# Notebook: a nanobody against a lactoylglutathione lyase family enzyme

The target was a catechol 2,3-dioxygenase-like lactoylglutathione lyase family enzyme from Micrococcales, possibly only one domain of the full protein. The binder was a nanobody of 112 residues, numbered sequentially along the chain. Every pose and every binding outcome below was computed by structure prediction; none was measured.

Target sequence: MTSRLGEINLDCTDPEASARFWCAALGWVVVDRQTDHLEIAPAALDRDERRAAMQRGAVPTSIVLALVPEPKTTKNRLHLDLTPVDVTHEVEVTRLLALGATRVDVGQARDEPWTVLADPDGNEFCVLRSLVDGESSPAAEHGD

Starting nanobody: EVQLVESGGGLVQAGGSLRLSCVASGITFGDNLVAWYRQPPGNERDWVATIYEDDTFYADSVKGRFTVSRDNAKNTLYLQMNSLEPEDTATYYCWDYENEIWGQGTLVTVSS

Predicted complex (target, then binder):
């Protein structure tokens, strides 16, 4: 048995607002609340169930929204990638913007098949090609 | 036929209040993600506020002044706008994520 990736820590200045965004974005729930962080996951599992699933390598990663006092000032060197699964790329980007995401320019080319957004705390993430889009359609539209 | 119809727009003095309504027909809002957008004259549509399940989300420019709500018995989305500023002048649109449909808009003009 080796290590499993169990949690990703995401620093923010307002864990409650960040949790509202990410839970709405991913369809996840808050599974732990502490003074200095919130943990979100796809579903609440009891501790024994989560431990057993982790040992099998069958548990999805959770996100911990950790309170820090300082605002973000530079681009993150690690970011999440989201794959839309049941709506087009553009429809999903529109939804995430309506949840409080913003478009950001971190040096990507304008014809890339992904969209770079930031969460309400400025943490960058990408929205990738949707599973329901044709493989060439979004790139062709960008290239126009 | 699925329709969203906004109403309640008009002319108001700066510092005033308005309440917008969006009535849905052919669909039920329920717990769906529904939102208000606005398009200032000559500009692109900007997100204003969203309600999804029991949570509300606001653009920074309207936090503390605007409140989104819905009444599922009336299948209606509301936007209460307080402390209006001239920069709030825009056509306001209702949007339903699930059905990918927009309303036709209601004009709000805030005079200084």
């Amino acid at each position: 048995m080796t290590s499993r990736l169990g949690e990703i820590n995401l620093d923010c200045t307002d864990p409650e607002a960040s949790a509202r965004f990410w839970c709405a974005a991913l369809g996840w729930v808050v599974v732990d609340r502490q003074t200095d962080h919130l943990e979100i996951a796809p579903a609440a599992l009891d501790r024994d169930e989560r431990r057993a699933a982790m040992q099998r390598g069958a548990v999805p990663t959770s996100i911990v929204l950790a309170l820090v006092p300082e605002p973000k000032t530079t681009k993150n060197r690690l970011h999440l990638d989201l794959t839309p699964v049941d709506v087009t790329h553009e429809v999903e980007v529109t939804r995430l913007l309506a949840l409080g995401a913003t478009r950001v320019d971190v040096g990507q080319a304008r014809d890339e098949p992904w969209t770079v957004l930031a969460d309400p705390d400025g943490n960058e993430f990408c929205v990738l090609r949707s599973l329901v889009d044709g493989e060439s359609s979004p790139a062709a539209e960008h290239g126009d | 036929e699925v329709q969203l119809v906004e109403s309640g727009g008009g002319l108001v003095q700066a510092g005033g209040s308005l309440r917008l309504s969006c009535v849905a027909s052919g669909i039920t809002f329920g717990d769906n993600l529904v939102a208000w957008y606005r398009q200032p004259p000559g500009n692109e549509r900007d997100w204003v506020a969203t309600i999804y399940e029991d949570d509300t989300f606001y653009a920074d420019s309207v936090k503390g002044r605007f409140t989104v709500s819905r009444d599922n018995a009336k299948n209606t989305l509301y936007l209460q706008m307080n402390s209006l500023e001239p920069e709030d002048t825009a056509t306001y649109y209702c949007w339903d994520y699930e059905n990918e449909i927009w309303g036709q808009g209601t004009l709000v003009t805030v005079s200084s």

The starting design sat against two helical stretches of the target, one around Arg20 to Ala24 and one from Val91 to Leu99, plus the loop residue Gly100. In the binder's CDR1, Leu33 packed on target Arg95 and Leu99. Framework Trp47 lay over Ala98, Leu99 and Gly100, and its side chain hydrogen-bonded to the backbone of Ala98, as did that of Thr50 in CDR2. Elsewhere in CDR2, Tyr52 covered Ala24, Asp55 met Arg20, and Phe57 touched Arg20 and Leu99. From CDR3, Trp95 packed on Thr94 and Arg95, Tyr97 on Val91 and Arg95, and Glu100 on Val91. This was the first template.

## Variant 1

Two mutations were made together: leucine 33 to asparagine in CDR1 and tyrosine 52 to serine in CDR2. The pair was predicted to impair binding severely, so the template stayed as it was. Leu33 had packed on target Arg95 and Leu99, and Tyr52 on Ala24; with both replaced, the prediction settled on no reliable placement. Both new side chains are small and polar, which probably cost greasy contact, but the pair cannot show which change mattered more.

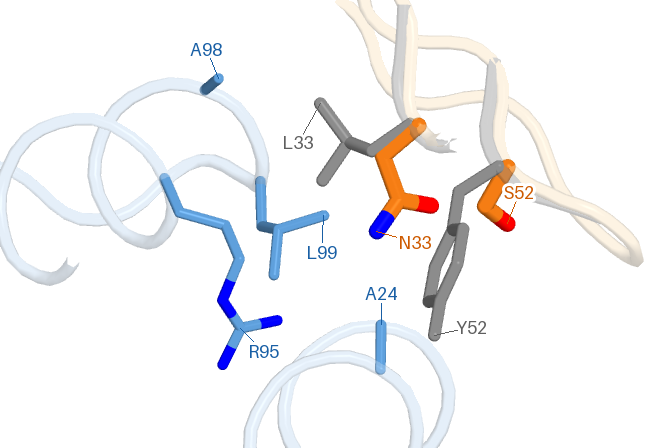
Leucine 33 to asparagine and tyrosine 52 to serine, laid onto the earlier pose near target Ala24, Arg95, Ala98 and Leu99, with old side chains gray, new ones orange and target residues blue. Throughout, dashed lines are the polar contacts of just the one model drawn; the text follows the consensus of the predictions, so the two can differ.

## Variant 2

Leucine 33 to methionine was tried alone. It was predicted to destabilize the complex by a wide margin, and the template was kept. Leucine's contacts with target Arg95 and Leu99 had no dependable counterpart in the variant. Methionine is also hydrophobic and similar in size, so the contacts do not explain so large a loss.

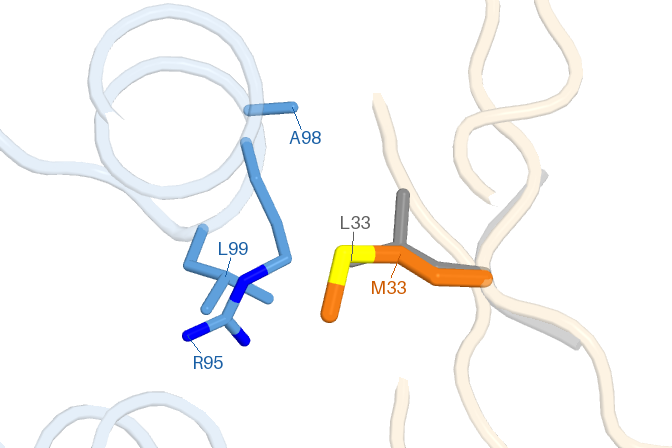
Leucine 33 to methionine, laid onto the earlier pose near target Arg95, Ala98 and Leu99.

## Variant 3

The mutation here was tyrosine 97 to glutamate, in CDR3. Affinity was expected to be greatly reduced, and the template did not change. Tyr97 had packed on target Val91 and Arg95, whereas the glutamate variant gave no trustworthy pose. A negative charge might have been expected to suit Arg95, but it brought no aromatic surface to lay against Val91, and that loss is the likelier reason for the failure.

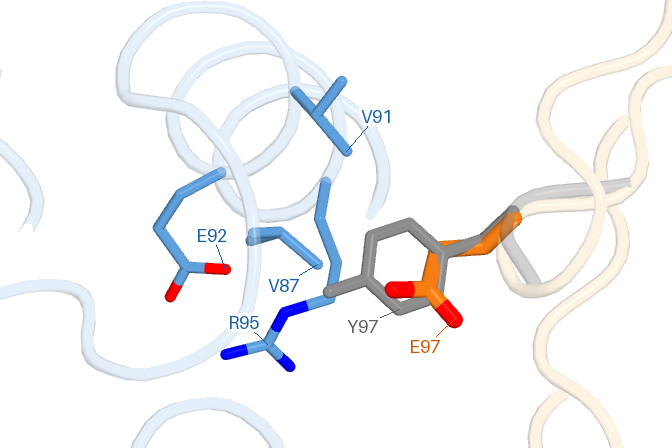
Tyrosine 97 to glutamate, laid onto the earlier pose near target Val87, Val91, Glu92 and Arg95.

## Variant 4

Alanine 35 to leucine put a larger side chain at the end of CDR1. The variant was predicted to diminish binding sharply and was set aside. Ala35 had made only marginal contact with target Ala98, and the leucine version could not be placed with any certainty. The added bulk may have had no room at this close-fitting spot.

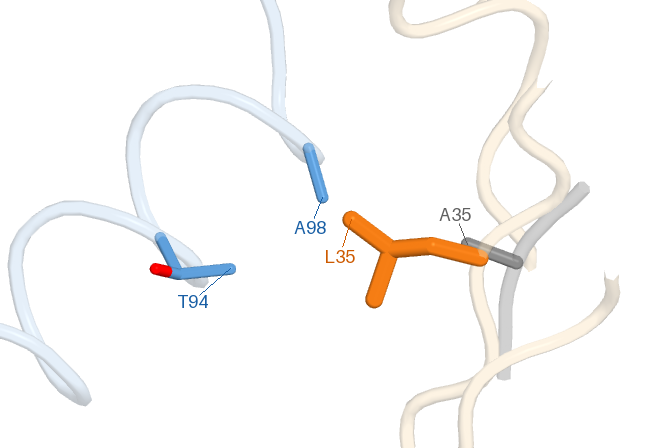
Alanine 35 to leucine, laid onto the earlier pose near target Thr94 and Ala98.

## Variant 5

Aspartate 55 to tryptophan exchanged a small acidic side chain in CDR2 for a large aromatic one. It was predicted to boost binding strongly, and the variant became the new template. Asp55 had met only target Arg20; Trp55 covered Arg20, Cys23 and Ala24. The gain probably came from this broader surface, which seems to have outweighed the loss of a negative charge beside the arginine.

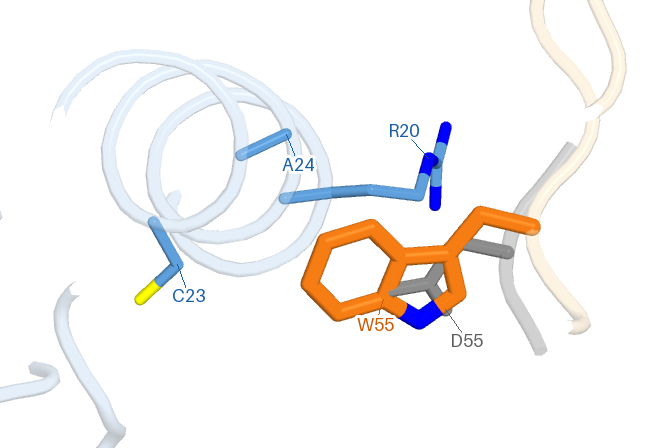
Aspartate 55 to tryptophan near target Arg20, Cys23 and Ala24.

## Variant 6

With Trp55 in place, leucine 33 was mutated to tyrosine. This was expected to reduce affinity by a large amount, so the Trp55 template remained. Leu33 still packed on target Arg95 and Leu99 in the template, but the tyrosine variant had no well-defined pose. The longer, bulkier ring may simply have been too large for the space leucine filled.

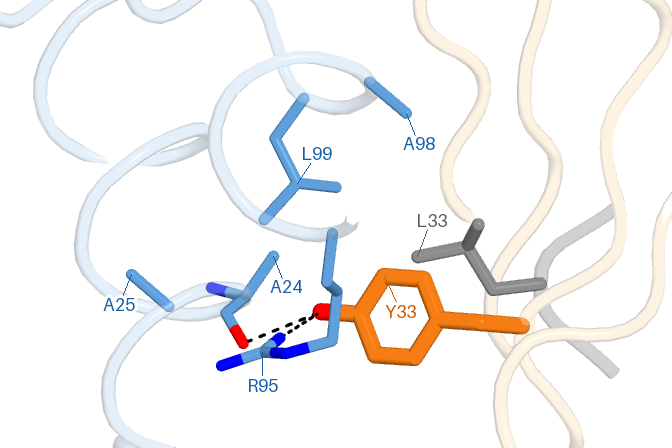
Leucine 33 to tyrosine near target Ala24, Ala25, Arg95, Ala98 and Leu99.

## Variant 7

Threonine 50 to phenylalanine was next, in CDR2. The change was predicted to impair binding heavily, and the template was retained. Through its side chain, Thr50 had hydrogen-bonded to the backbone of target Ala98. Phe50 packed on Arg95, Ala98 and Leu99 instead, but in a different overall pose. Phenylalanine cannot make that hydrogen bond, and its size may have pushed the binder out of its earlier position; more contact at one residue did not compensate.

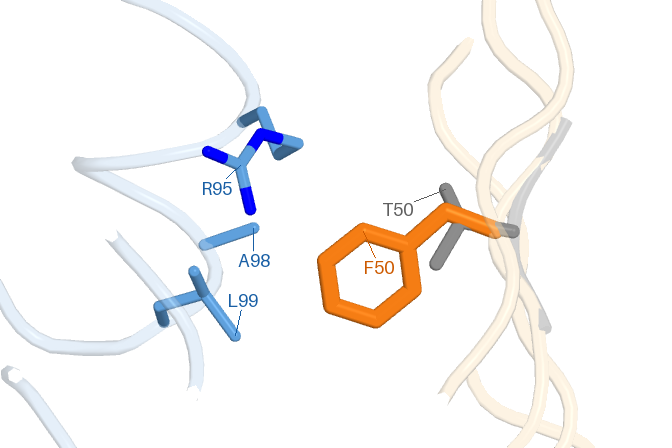
Threonine 50 to phenylalanine near target Arg95, Ala98 and Leu99, with the old binder laid onto the new pose.

## Variant 8

Phenylalanine 57 to tyrosine added a single hydroxyl group in CDR2. Predicted binding was essentially unchanged, and the template kept Phe57. Both side chains packed on target Arg20 and Leu99, and tyrosine also formed a hydrogen bond to the backbone of Arg20. That extra bond brought no clear benefit, perhaps because the aromatic ring common to both supplied most of what the position offers.

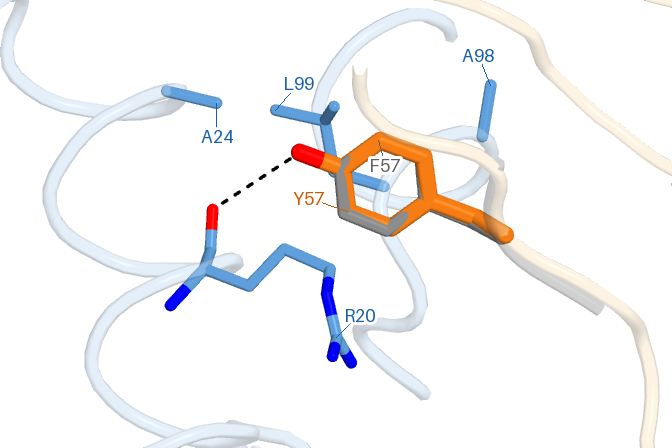
Phenylalanine 57 to tyrosine near target Arg20, Ala24, Ala98 and Leu99.

## Variant 9

Tyrosine 52 to asparagine and phenylalanine 57 to leucine were introduced together. The double variant was predicted to destabilize the complex markedly, leaving the template untouched. In the template, Tyr52 packed on target Ala24 and Phe57 on Arg20 and Leu99; neither replacement had a reliable pose. Two aromatic rings were lost at once, a plausible cause, though the blame cannot be divided between them.

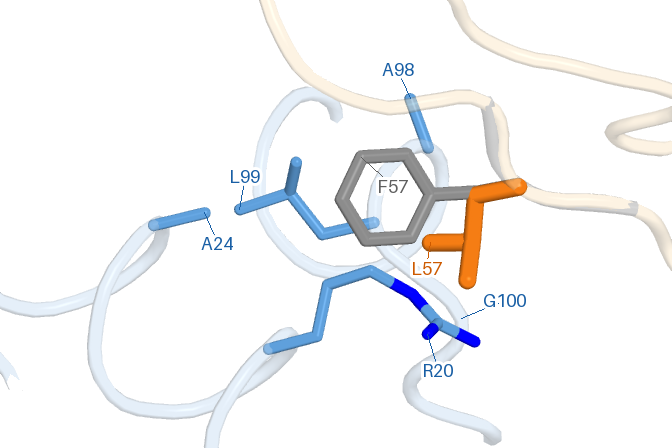
The phenylalanine 57 to leucine mutation, laid onto the earlier pose near target Arg20, Ala24, Ala98, Leu99 and Gly100.

## Variant 10

Leucine 33 to methionine returned, this time paired with tyrosine 52 to valine and with Trp55 present. The combination was predicted to improve binding, and it became the template. Met33 packed on target Arg95 and Leu99, as leucine had, and also on Ala98. Val52 gave up the contact with Ala24 and only grazed Leu99, while Phe57 picked up Ala24. In CDR3, Trp95 lost its packing on Arg95 and Glu100 its packing on Val91. A small hydrophobic residue at 52 may have let its neighbors settle, but the two mutations were not separated here.

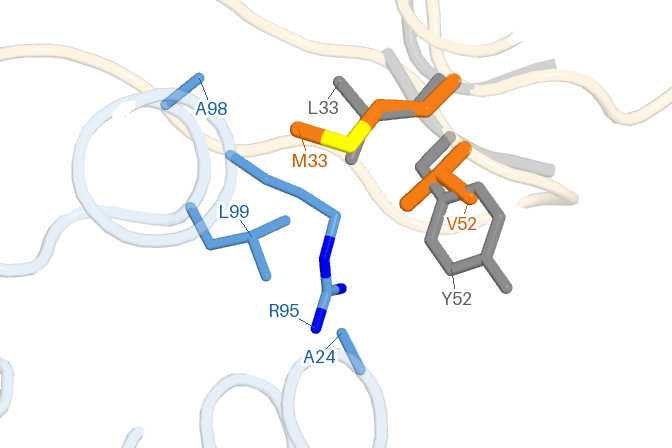
Leucine 33 to methionine and tyrosine 52 to valine near target Ala24, Arg95, Ala98 and Leu99.

## Variant 11

Tryptophan 55 to phenylalanine kept an aromatic ring but made it smaller. Affinity was expected to fall steeply, and the template held on to Trp55. There the tryptophan packed on target Arg20 and Cys23; the phenylalanine variant produced no pose worth trusting. Since phenylalanine is also aromatic and hydrophobic, the reduced size is the likeliest difference to have mattered.

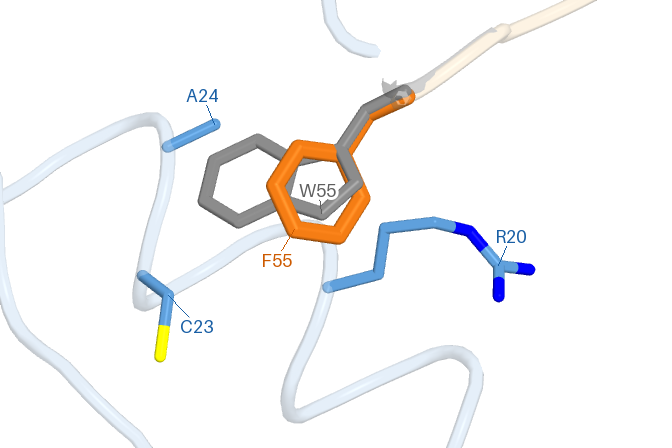
Tryptophan 55 to phenylalanine, laid onto the earlier pose near target Arg20, Cys23 and Ala24.

## Variant 12

Methionine 33 to valine shortened the CDR1 side chain. The variant was predicted to diminish binding greatly, and methionine stayed in the template. Met33 had packed on target Arg95, Ala98 and Leu99, while no firm position emerged with valine. Valine is hydrophobic too, but it is shorter than either methionine or leucine and may not have filled the gap.

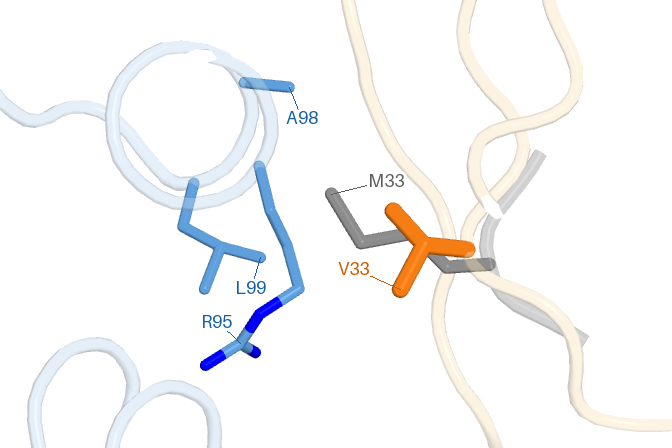
Methionine 33 to valine near target Arg95, Ala98 and Leu99.

## Variant 13

Tyrosine 97 to histidine replaced one ring in CDR3 with a smaller, more polar one. It was predicted to impair binding badly, so the template was not altered. Tyr97 had packed on target Val91 and Arg95, and the histidine variant lacked a credible pose. Histidine offers less hydrophobic surface for Val91, and any positive charge it carried would sit poorly beside Arg95.

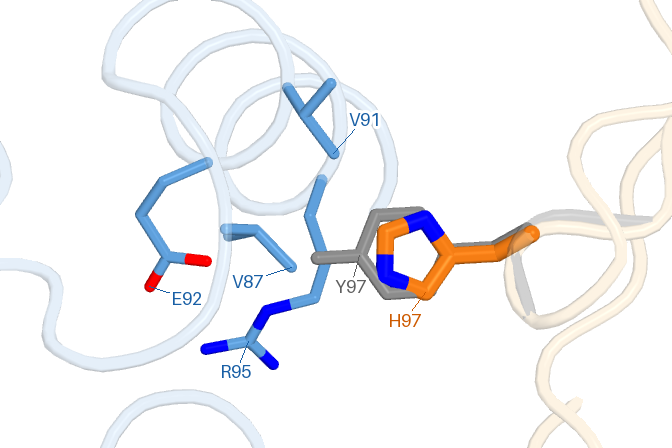
Tyrosine 97 to histidine, laid onto the earlier pose near target Val87, Val91, Glu92 and Arg95.

## Variant 14

Glutamate 100 to glutamine removed a negative charge from CDR3 while nearly preserving the side chain's size. The mutation was predicted to stabilize the complex, and the variant became the template. Both residues only brushed target Val91, and Trp55 lost its packing on Cys23, so the contacts do not account for the gain. Losing the charge may have helped, since a neutral side chain is easier to bury beside a hydrophobic residue.

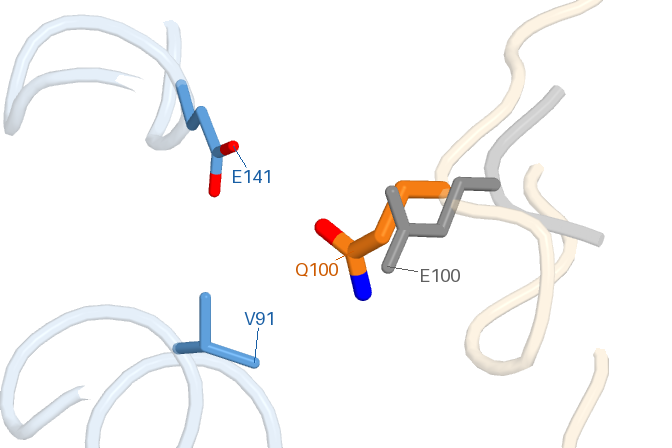
Glutamate 100 to glutamine near target Val91 and Glu141.

## Variant 15

Glutamate 53 to lysine reversed a charge in CDR2. This was expected to reduce affinity substantially, and the template kept its glutamate. Glu53 had no steady contact with the target, and the lysine variant yielded no dependable pose. The interface contacts therefore offer no explanation; the charge reversal may have acted indirectly.

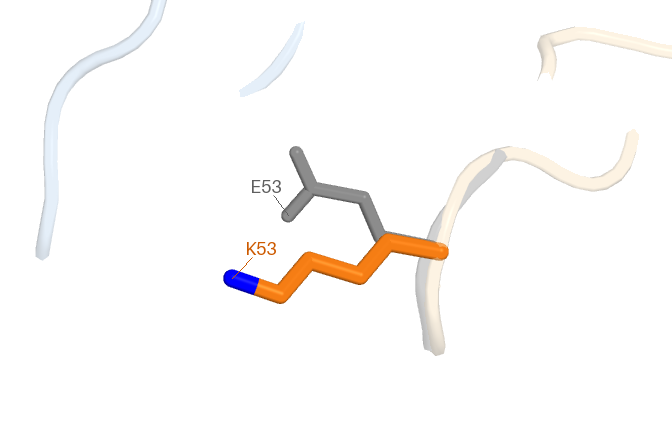
Glutamate 53 to lysine, laid onto the earlier pose, with no target residue close enough to be drawn.

## Variant 16

Threonine 50 to valine and threonine 56 to arginine were made together in CDR2. The pair was predicted to destabilize the complex strongly, and the template was unchanged. Thr50 had supplied a side-chain hydrogen bond to the backbone of target Ala98, which valine cannot make. Thr56 had barely reached Arg20, where a second arginine would bring like charges together. Either change could have done the harm, and no clear pose remained to tell them apart.

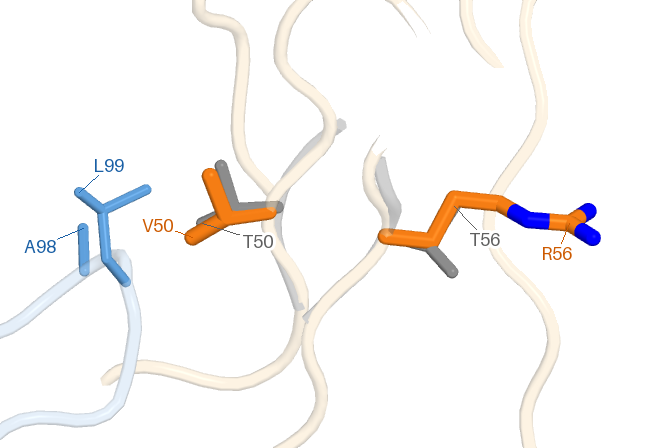
Threonine 50 to valine and threonine 56 to arginine, laid onto the earlier pose near target Ala98 and Leu99.

## Variant 17

Tryptophan 55 to leucine took away the aromatic ring altogether. Binding was predicted to be much weaker, and the template stood. Trp55 had packed on target Arg20, and the leucine variant gave no convincing placement. Leucine is hydrophobic but smaller and not aromatic, so it probably offered too little surface to the arginine.

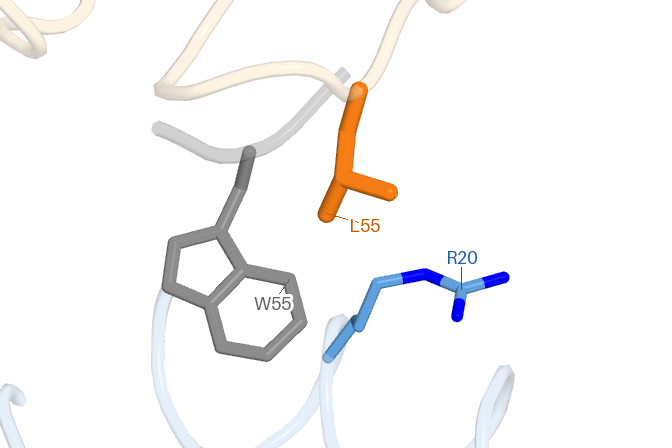
Tryptophan 55 to leucine near target Arg20.

## The final design

The best design overall was the template set by variant 14, carrying Met33, Val52, Trp55 and Gln100. It was predicted to bind far better than the starting nanobody.

Final nanobody: EVQLVESGGGLVQAGGSLRLSCVASGITFGDNMVAWYRQPPGNERDWVATIVEDWTFYADSVKGRFTVSRDNAKNTLYLQMNSLEPEDTATYYCWDYENQIWGQGTLVTVSS

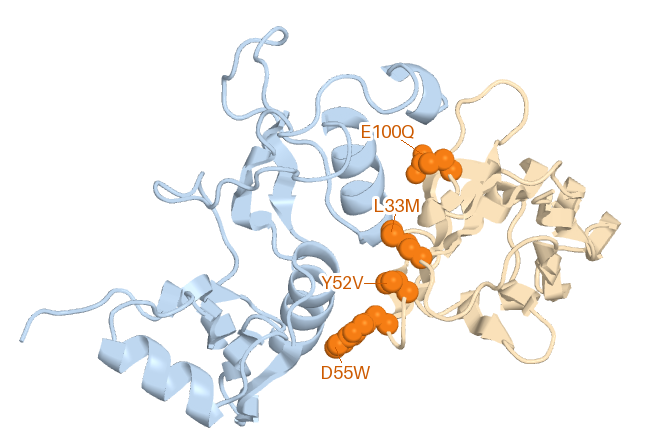
The whole final complex, with the target pale blue, the binder pale orange and the side chains that differ from the start shown as orange spheres.

## What this target wants from a binder

The predictions favor a mostly hydrophobic and aromatic surface laid across the two helical stretches, with a few well-placed hydrogen bonds. Position 55 gave the clearest lesson: a tryptophan over target Arg20 was favored over aspartate, phenylalanine and leucine. Position 57 accepted phenylalanine or tyrosine equally well; leucine failed there, but only alongside a change at 52.

Position 33 needs a hydrophobic side chain of the right size against Arg95 and Leu99. Leucine served early on, and methionine worked once Trp55 and Val52 were present, though it had failed alone in the starting design. Valine, tyrosine and the paired asparagine all fared badly. A mutation's value can therefore depend on its surroundings, and one rejected early may merit another try.

At position 50, the predictions favor keeping threonine, whose side chain bonds to the backbone of Ala98, as does that of Trp47, which was never varied. Position 97 calls for tyrosine against Val91 and Arg95, rather than glutamate or histidine. Position 100 did better neutral than negative, for reasons the contacts leave open.

What to avoid, on these predictions, is extra bulk at position 35, charge reversal at position 53 even though it lies off the interface, and small polar residues at 33 and 52 together.